This notebook follows an 80-residue minibinder designed against a DUF4224 domain-containing protein from Comamonas.

Target sequence: MSTFLTPDEIKELTGIARGKAGKTREMLQAATLRTMKIPFFLNAVGRPIVTRHSIEGQAIQEDSTETWEPAFSHG

Starting binder, the first baseline: SEEIIREMRSLVEELKEVAKLAKDKEAAEYRYQNFREFANYIIESFRKGKLSEFELREIKEKMKIIVEEEKAMVERELNQ

The two are predicted to dock like this:
């Protein structure tokens, strides 16, 4: 498991596959990451670099803690 | 690993100074501010135990590469 997301993973995460209206794909991806509140680096050419740690902190809430039914009640 | 954190903070300061030399200062300042914000986020995550020392070190090495790339870009601009 790599520390950094691949370009394909960033594409899937942001939904941005290509540039539009005078903005590069990378500019649109970075803007989307900021809207999603996902921390990232920018390199010298403005390409976002995202760690898996960044998305683990944003995407995963407590899993299935509500599934515990202490009394096995049918209510 | 205070040494790794100290190096990361030094890289943030280094990028700050490099950004002052860029042709497009607004773009370079934006990249610097983002770099600083992310570095602080990572350091805080490590201190909370949410990031391994291995991951911290890998991120620090990527930060070094980013700073080197920015320096190379500025050097090319000054040589034109």
């Amino acid at each position: 498991m790599s520390t950094f997301l691949t370009p394909d993973e960033i594409k899937e995460l942001t939904g941005i596959a290509r540039g539009k209206a005078g903005k590069t794909r990378e500019m649109l991806q970075a803007a989307t990451l900021r809207t999603m509140k996902i921390p990232f680096f920018l390199n010298a050419v403005g390409r976002p670099i995202v760690t898996r740690h960044s998305i683990e902190g944003q995407a995963i809430q407590e899993d299935s803690t509500e599934t515990w039914e202490p009394a096995f009640s049918h209510g | 690993s205070e040494e790794i954190i100290r190096e990361m903070r030094s890289l943030v300061e280094e990028l700050k100074e490099v950004a002052k030399l860029a042709k497009d200062k607004e773009a370079a300042e934006y990249r610097y501010q983002n770099f600083r914000e992310f570095a602080n986020y990572i350091i805080e995550s490590f201190r909370k135990g949410k990031l391994s020392e291995f991951e911290l070190r890998e991120i620090k090495e990527k930060m070094k590469i980013i700073v080197e790339e920015e320096k190379a870009m500025v050097e090319r601009e000054l040589n034109q």

Both the structures and the verdicts below come from computed predictions of the interface; no affinity was measured.

Round 1 combined I59Y + E70D, both on the binder's third helix. Ile59 had packed against the target's Thr3, Phe4, Phe41 and Thr51, and Glu70 against its Ala44. Carrying I59Y + E70D, the complex with the target was predicted to be far less stable than the baseline, which stayed in place. The model settled on no reliable pose, so the new contacts could not be read. Tyrosine is bulkier and more polar than isoleucine, which may suit this greasy patch poorly, but the pair was never separated.

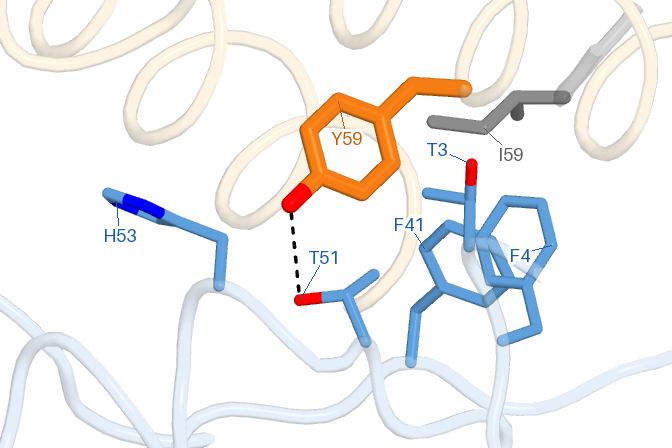
Close-up of I59Y, with the old side chain in gray, the new one in orange and the target's Thr3, Phe4, Phe41, Thr51 and His53 in blue. The close-ups each come from a single predicted structure, whose polar contacts are dashed; the discussion ignores those that don't recur across predictions.

Round 2 paired A39G + K50L. Ala39, on the second helix, made only slight contact with target Phe41; Lys50, in the loop after that helix, gave a hydrogen bond from its backbone to target His53. Once A39G + K50L was made, the interaction with the target was predicted to be weakened, and the baseline was kept. Gly39 still grazed Phe41, while Leu50 lay against His53 without the backbone hydrogen bond. That loss may have mattered, as may glycine's tendency to loosen helices; the round could not say which.

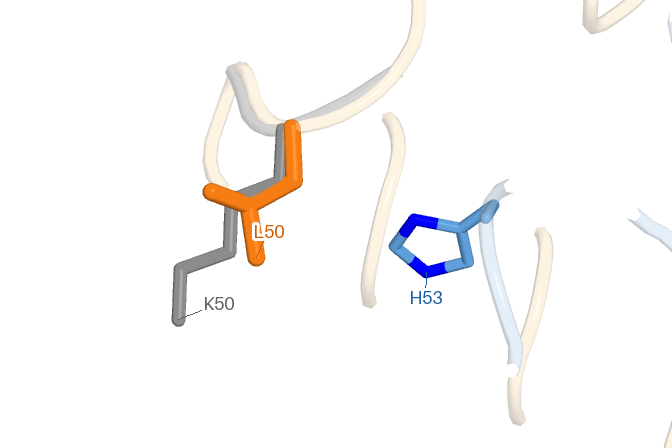
Close-up of K50L, the old binder laid onto the new pose, with target His53.

Round 3 tested I42Y on the second helix, where Ile42 had made only a glancing contact with target His53. Variant I42Y, scored against the target: a predicted gain in affinity. It became the new baseline. Tyr42 packed on the target's Phe41, Thr51 and His53 and formed hydrogen bonds to Thr51 and Ser54. Binder Asn34 also gained packing on Phe40, while Phe38 let go of Phe41 and Thr51, and Tyr41 lost its hydrogen bond to His53. The likely reason is that tyrosine offered both an aromatic face and a polar group where isoleucine had offered little.

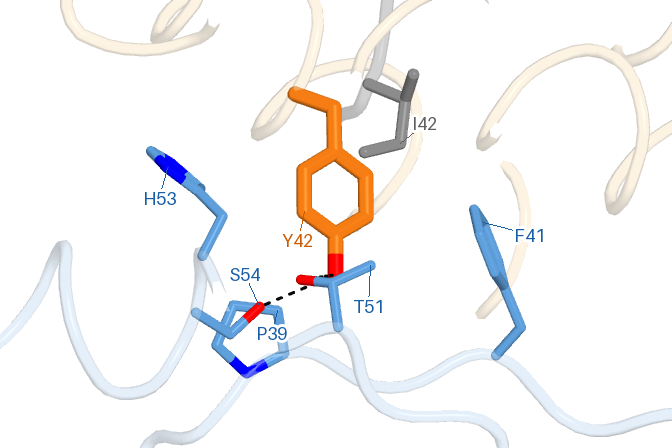
Close-up of I42Y, with target residues Pro39, Phe41, Thr51, His53 and Ser54.

Round 4 joined L51T + I59Q. Leu51, in the loop, had packed on target His53, and Ile59 on Phe4, Phe41 and Thr51. Carrying L51T + I59Q, the complex with the target was expected to be far less stable than the baseline, so neither substitution was carried forward. Again no trustworthy pose emerged. Glutamine is polar, and putting it among the target's two phenylalanines probably cost hydrophobic packing, though Thr51 may have shared the blame.

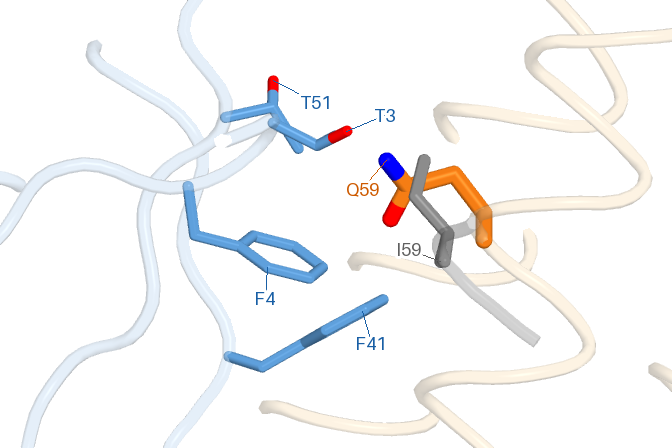
Close-up of I59Q, with target residues Thr3, Phe4, Phe41 and Thr51.

Round 5 brought together M63L + E69Y on the third helix. Met63 had packed on target Phe41; Glu69 had only skimmed Asn43 and Ala44. Once M63L + E69Y was made, the interaction with the target was predicted to be severely undermined, and the baseline stood. The pose was too uncertain to show what either new side chain did. The earlier contacts did not explain so large a drop, and the two substitutions could not be told apart.

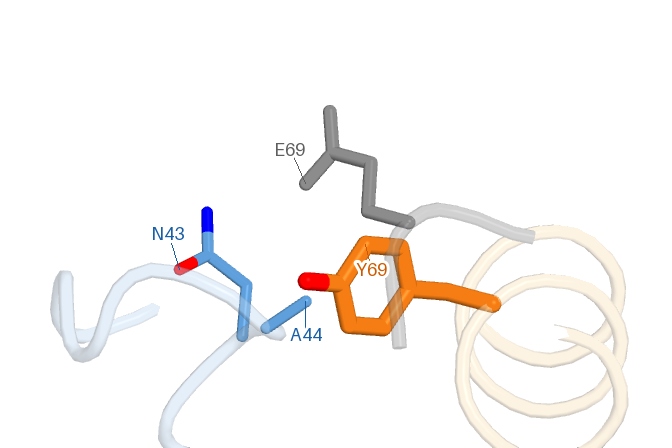
Close-up of E69Y, with target residues Asn43 and Ala44.

Round 6 was R31S, on the second helix. Arg31 had laid its long side chain along the target's Leu42 and Ala44. Variant R31S, scored against the target: a large predicted loss in affinity. The baseline was unchanged. The model could not place this variant with confidence. Serine is much shorter than arginine and carries no charge, so it probably could not cover the same two residues.

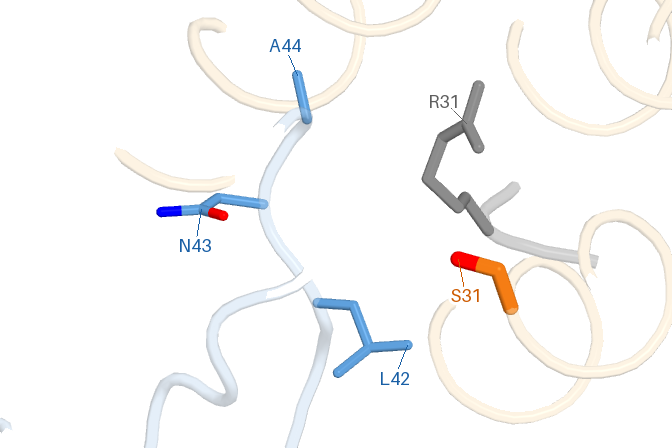
Close-up of R31S, with target residues Leu42, Asn43 and Ala44.

Round 7 was E58V, at a third-helix position where Glu58 packed on target Thr3. Carrying E58V, the complex with the target was computed to be far less stable than the baseline, which was retained. Val58 in fact touched more, reaching both Thr3 and Phe4. Elsewhere Phe38 gained packing on Phe41 and Asn34 lost its packing on Phe40. These contacts did not account for the size of the fall; the loss of glutamate's negative charge is one possible reading.

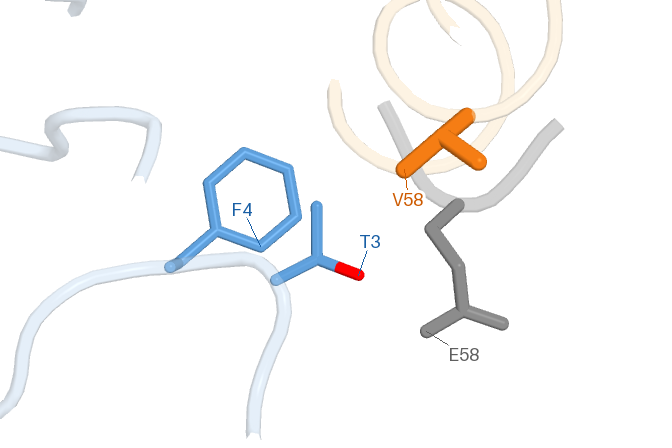
Close-up of E58V, with target residues Thr3 and Phe4.

Round 8 was F38L, in the middle of the second helix's contact face. Phe38 had packed on the target's Pro39 and Phe40. Once F38L was made, the interaction with the target was predicted to be weakened, and the substitution was dropped. Leu38 kept both neighbors and added Phe41, so the list of contacts did not shorten. Leucine is smaller and not aromatic, however, and may have filled the space beside these rings less well.

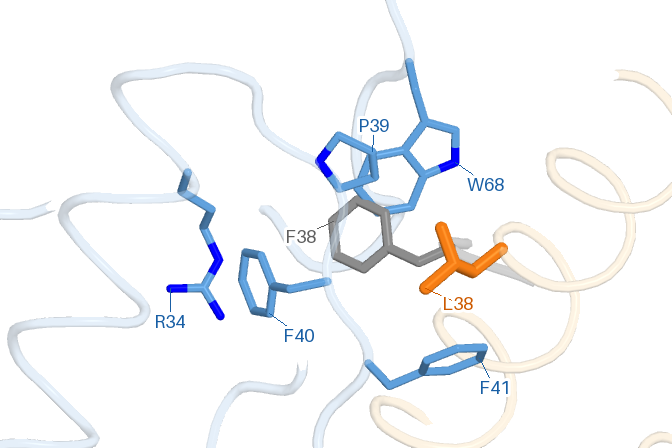
Close-up of F38L, with target residues Arg34, Pro39, Phe40, Phe41 and Trp68.

Round 9 combined M63F + I66Y on the third helix. Met63 had packed on target Phe41, and Ile66 on Phe41 and Ile49. Variant M63F + I66Y, scored against the target: a large predicted loss in affinity. The baseline remained. No dependable arrangement was found for the new pair. Two rigid aromatic rings may have been too much for this stretch of the interface, but the round did not show which one did the harm.

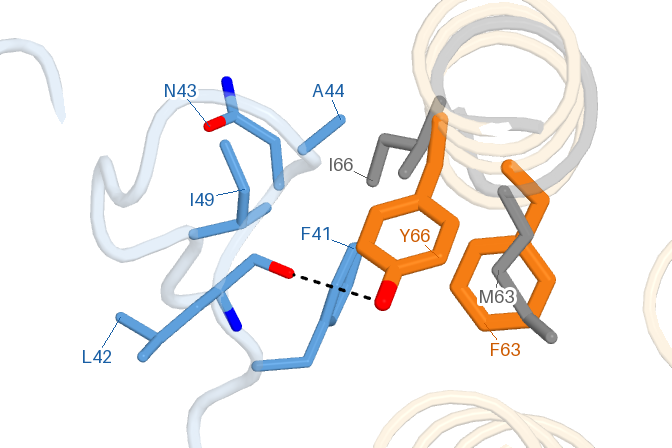
Close-up of M63F and I66Y, with target residues Phe41, Leu42, Asn43, Ala44 and Ile49.

Round 10 returned to position 69 with E69Q, Glu69 still making only light contact with target Asn43 and Ala44. Carrying E69Q, the complex with the target was predicted to be less stable than the baseline, which was kept. Gln69 touched the same two residues just as lightly. Nearby, the side chain of binder Asn34 gained a hydrogen bond to the backbone of target Leu42 but lost the one to target Arg34, and Phe38 gained packing on Phe41. Glutamine is close to glutamate in size, so the missing negative charge is the likelier cause, although no partner for it appeared among the contacts.

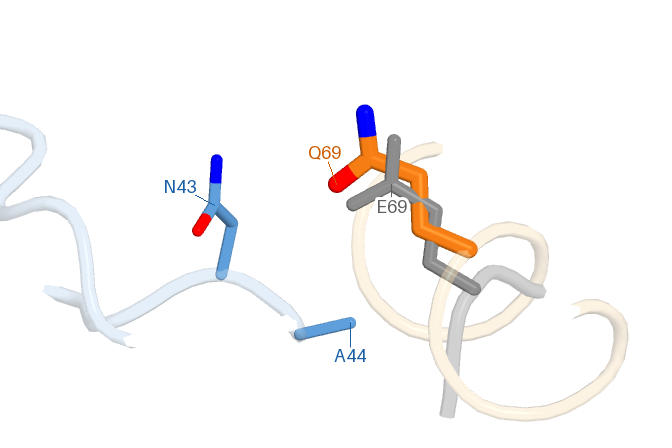
Close-up of E69Q, with target residues Asn43 and Ala44.

Round 11 tried L51T by itself. Leu51 had packed on target His53. Once L51T was made, the interaction with the target was predicted to be weakened, and the baseline held. Thr51 of the binder only brushed His53. Phe38 picked up Phe41, while Ile59 lost its packing on that same residue. Threonine is smaller and more polar than leucine, which probably left His53 less well covered.

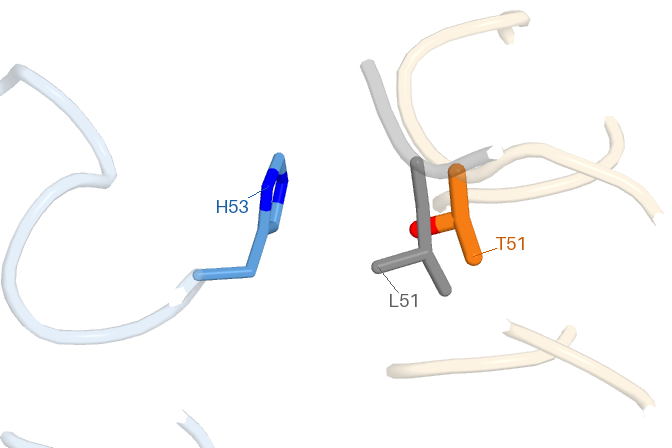
Close-up of L51T, with target residue His53.

Round 12 was E37W. On the second helix, Glu37 had formed a salt bridge with target Arg34. Variant E37W, scored against the target: a predicted loss in affinity. It was not carried forward. Trp37 found no lasting contact with the target, and the only listed gain was Phe38 packing on Phe41. Exchanging an acid for a neutral ring removed the charge pairing with Arg34, which is the probable reason.

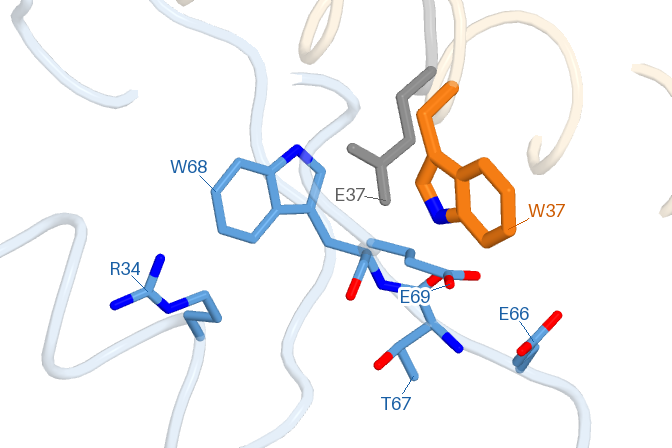
Close-up of E37W, with target residues Arg34, Glu66, Thr67, Trp68 and Glu69.

Round 13 was E58N, with Glu58 again packed on target Thr3. Carrying E58N, the complex with the target was computed to be far less stable than the baseline, and the baseline stayed. Asn58 still packed on Thr3 and even gained a hydrogen bond to it. Phe38 added Phe41 and Thr51, but Asn34 lost its hydrogen bond to the backbone of Phe40 and its packing on Leu42, and Tyr42 lost Phe41. Polarity at position 58 was evidently not enough; as with valine, the negative charge was gone.

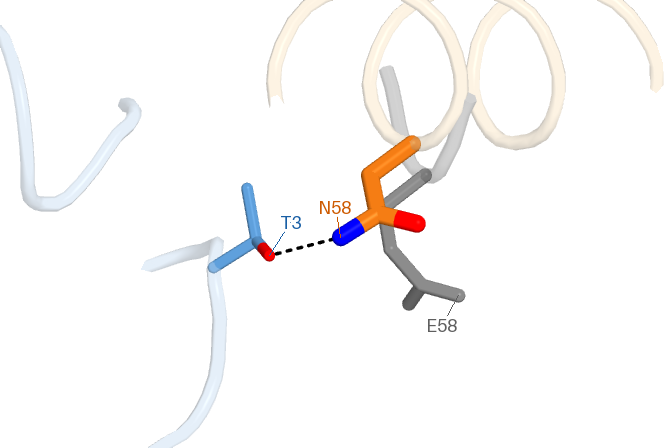
Close-up of E58N, with target residue Thr3.

Round 14 was E69R, replacing the glutamate that lightly touched target Asn43 and Ala44. Once E69R was made, the interaction with the target was predicted to be severely undermined, so the baseline was left alone. The modelled pose was not firm enough to list contacts for Arg69. The substitution reversed the charge, which may be why the fall was larger than with neutral Gln69.

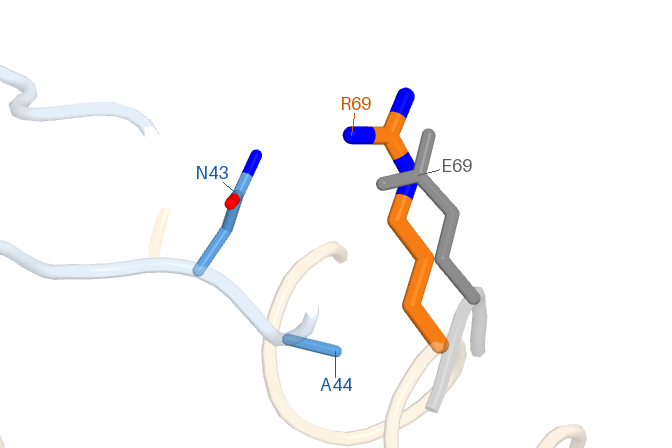
Close-up of E69R, with target residues Asn43 and Ala44.

Round 15 was E58Y, at the position facing target Thr3. Variant E58Y, scored against the target: a large predicted loss in affinity. Glu58 was kept. The prediction gave no clear placement for Tyr58. Like valine and asparagine, tyrosine lacks glutamate's charge, and that shared feature remains the simplest explanation, though an unproven one.

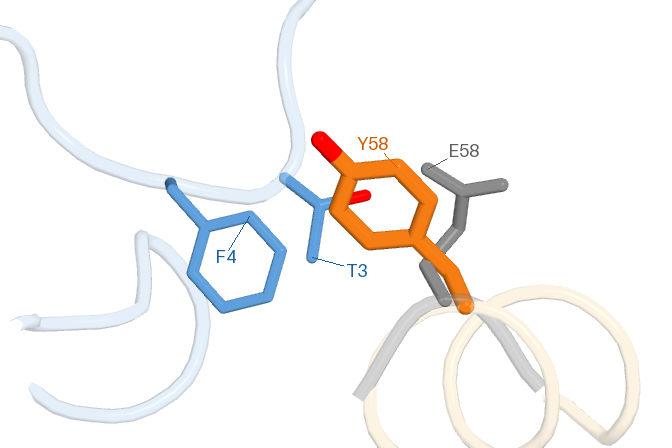
Close-up of E58Y, the variant laid onto the earlier design's pose, with target residues Thr3 and Phe4.

Round 16 joined N34T + E70N. The side chain of binder Asn34 had made hydrogen bonds to target Arg34 and to the backbone of Phe40, and had packed on Phe40 and Leu42; Glu70 had only grazed Ala44. Carrying N34T + E70N, the complex with the target was predicted to be more stable than the baseline, and the pair became the new one. Thr34 packed on Phe40, Phe41 and Leu42 and hydrogen-bonded to the backbone of Leu42, while Asn70 packed on Ala44. Phe38 gained Phe41 and Thr51; Tyr42 lost Phe41 and His53, and Ile59 lost Phe41. Threonine's methyl group may suit the greasy strand, but the two substitutions share the credit.

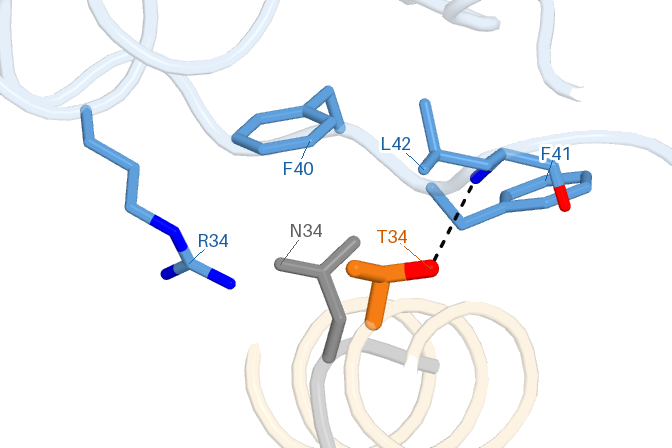
Close-up of N34T, with target residues Arg34, Phe40, Phe41 and Leu42.

Round 17 was F35M, on the second helix, where Phe35 had packed on target Phe41. Once F35M was made, the interaction with the target was predicted to be strengthened, and Met35 was carried forward in the new baseline. Met35 packed on the same Phe41, and Ile59 gained packing on Phe4. Methionine is more flexible than phenylalanine and may have settled better against the ring, but the contacts explained little of the gain.

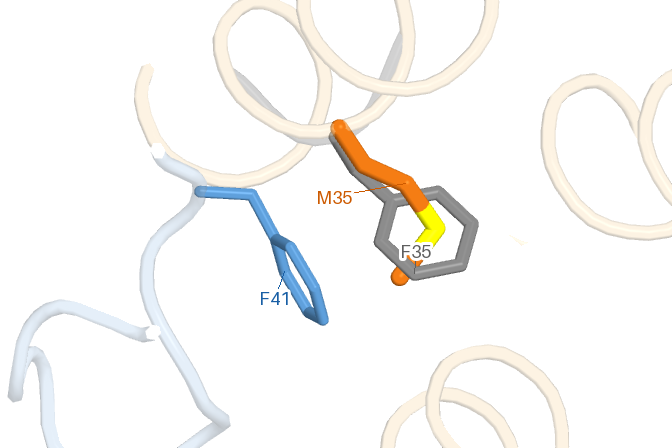
Close-up of F35M, with target residue Phe41.

Round 18 was K62R, on the third helix, where Lys62 had packed on target Phe4 and Ile49. Variant K62R, scored against the target: a predicted loss in affinity. Lys62 therefore stayed. Arg62 kept Phe4 but no longer packed on Ile49. Since both residues are positively charged, the lost packing is a likelier reason than charge.

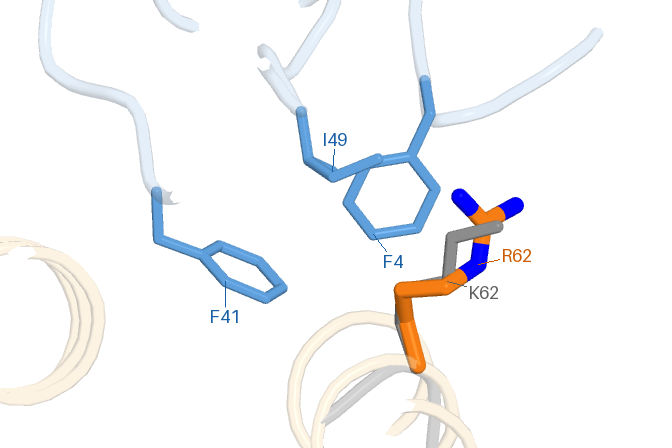
Close-up of K62R, the old binder laid onto the new pose, with target residues Phe4, Phe41 and Ile49.

The best design overall was therefore the one from round 17, carrying I42Y + N34T + E70N + F35M relative to the start. It was predicted to be far better than the starting binder, with a confidently modelled interface.

Final binder: SEEIIREMRSLVEELKEVAKLAKDKEAAEYRYQTMREFANYYIESFRKGKLSEFELREIKEKMKIIVEENKAMVERELNQ

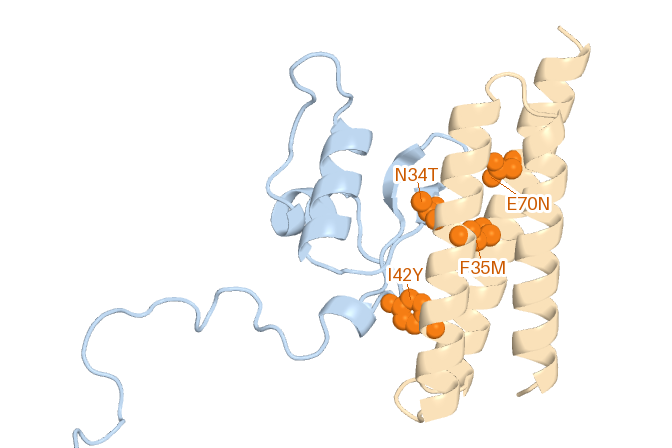
The whole final complex, with the target in pale blue, the binder in pale orange and the side chains that differ from the start as orange spheres.

Taken together, the predictions favor a binder that covers the target's Phe40-Phe41-Leu42 stretch with the second helix and closes over Phe4, Phe41 and Ile49 with the third. On the second helix, position 38 favored a large aromatic over leucine, and position 35 a flexible methionine over phenylalanine. Position 34 did well with a small threonine that could both pack and hydrogen-bond, though it was tested only alongside E70N. Position 42 favored tyrosine, which reached Thr51 in the final model. Arg31 was worth keeping for its long reach over Leu42 and Ala44, and Glu37 for its salt bridge with target Arg34.

In the loop, leucine at position 51 was favored for covering His53; Lys50's backbone hydrogen bond to the same residue also seemed worth preserving, though its replacement was tested only with A39G. On the third helix, Ile59 appeared to call for a greasy, compact side chain, since tyrosine and glutamine both came with large predicted losses, each in a pair. Met63 and Ile66 were likewise best left alone, with the same caution about paired changes. Lys62 was preferred to arginine.

The acids at positions 58 and 69 deserve particular care. Every replacement tried at either was predicted to be harmful, even where contacts were kept or gained, so a fuller contact list should not be taken as proof of a better binder. What the predictions advise against here is removing those negative charges, placing polar groups among the target's phenylalanines without a partner, and shortening side chains that cover Leu42, Ala44 or His53.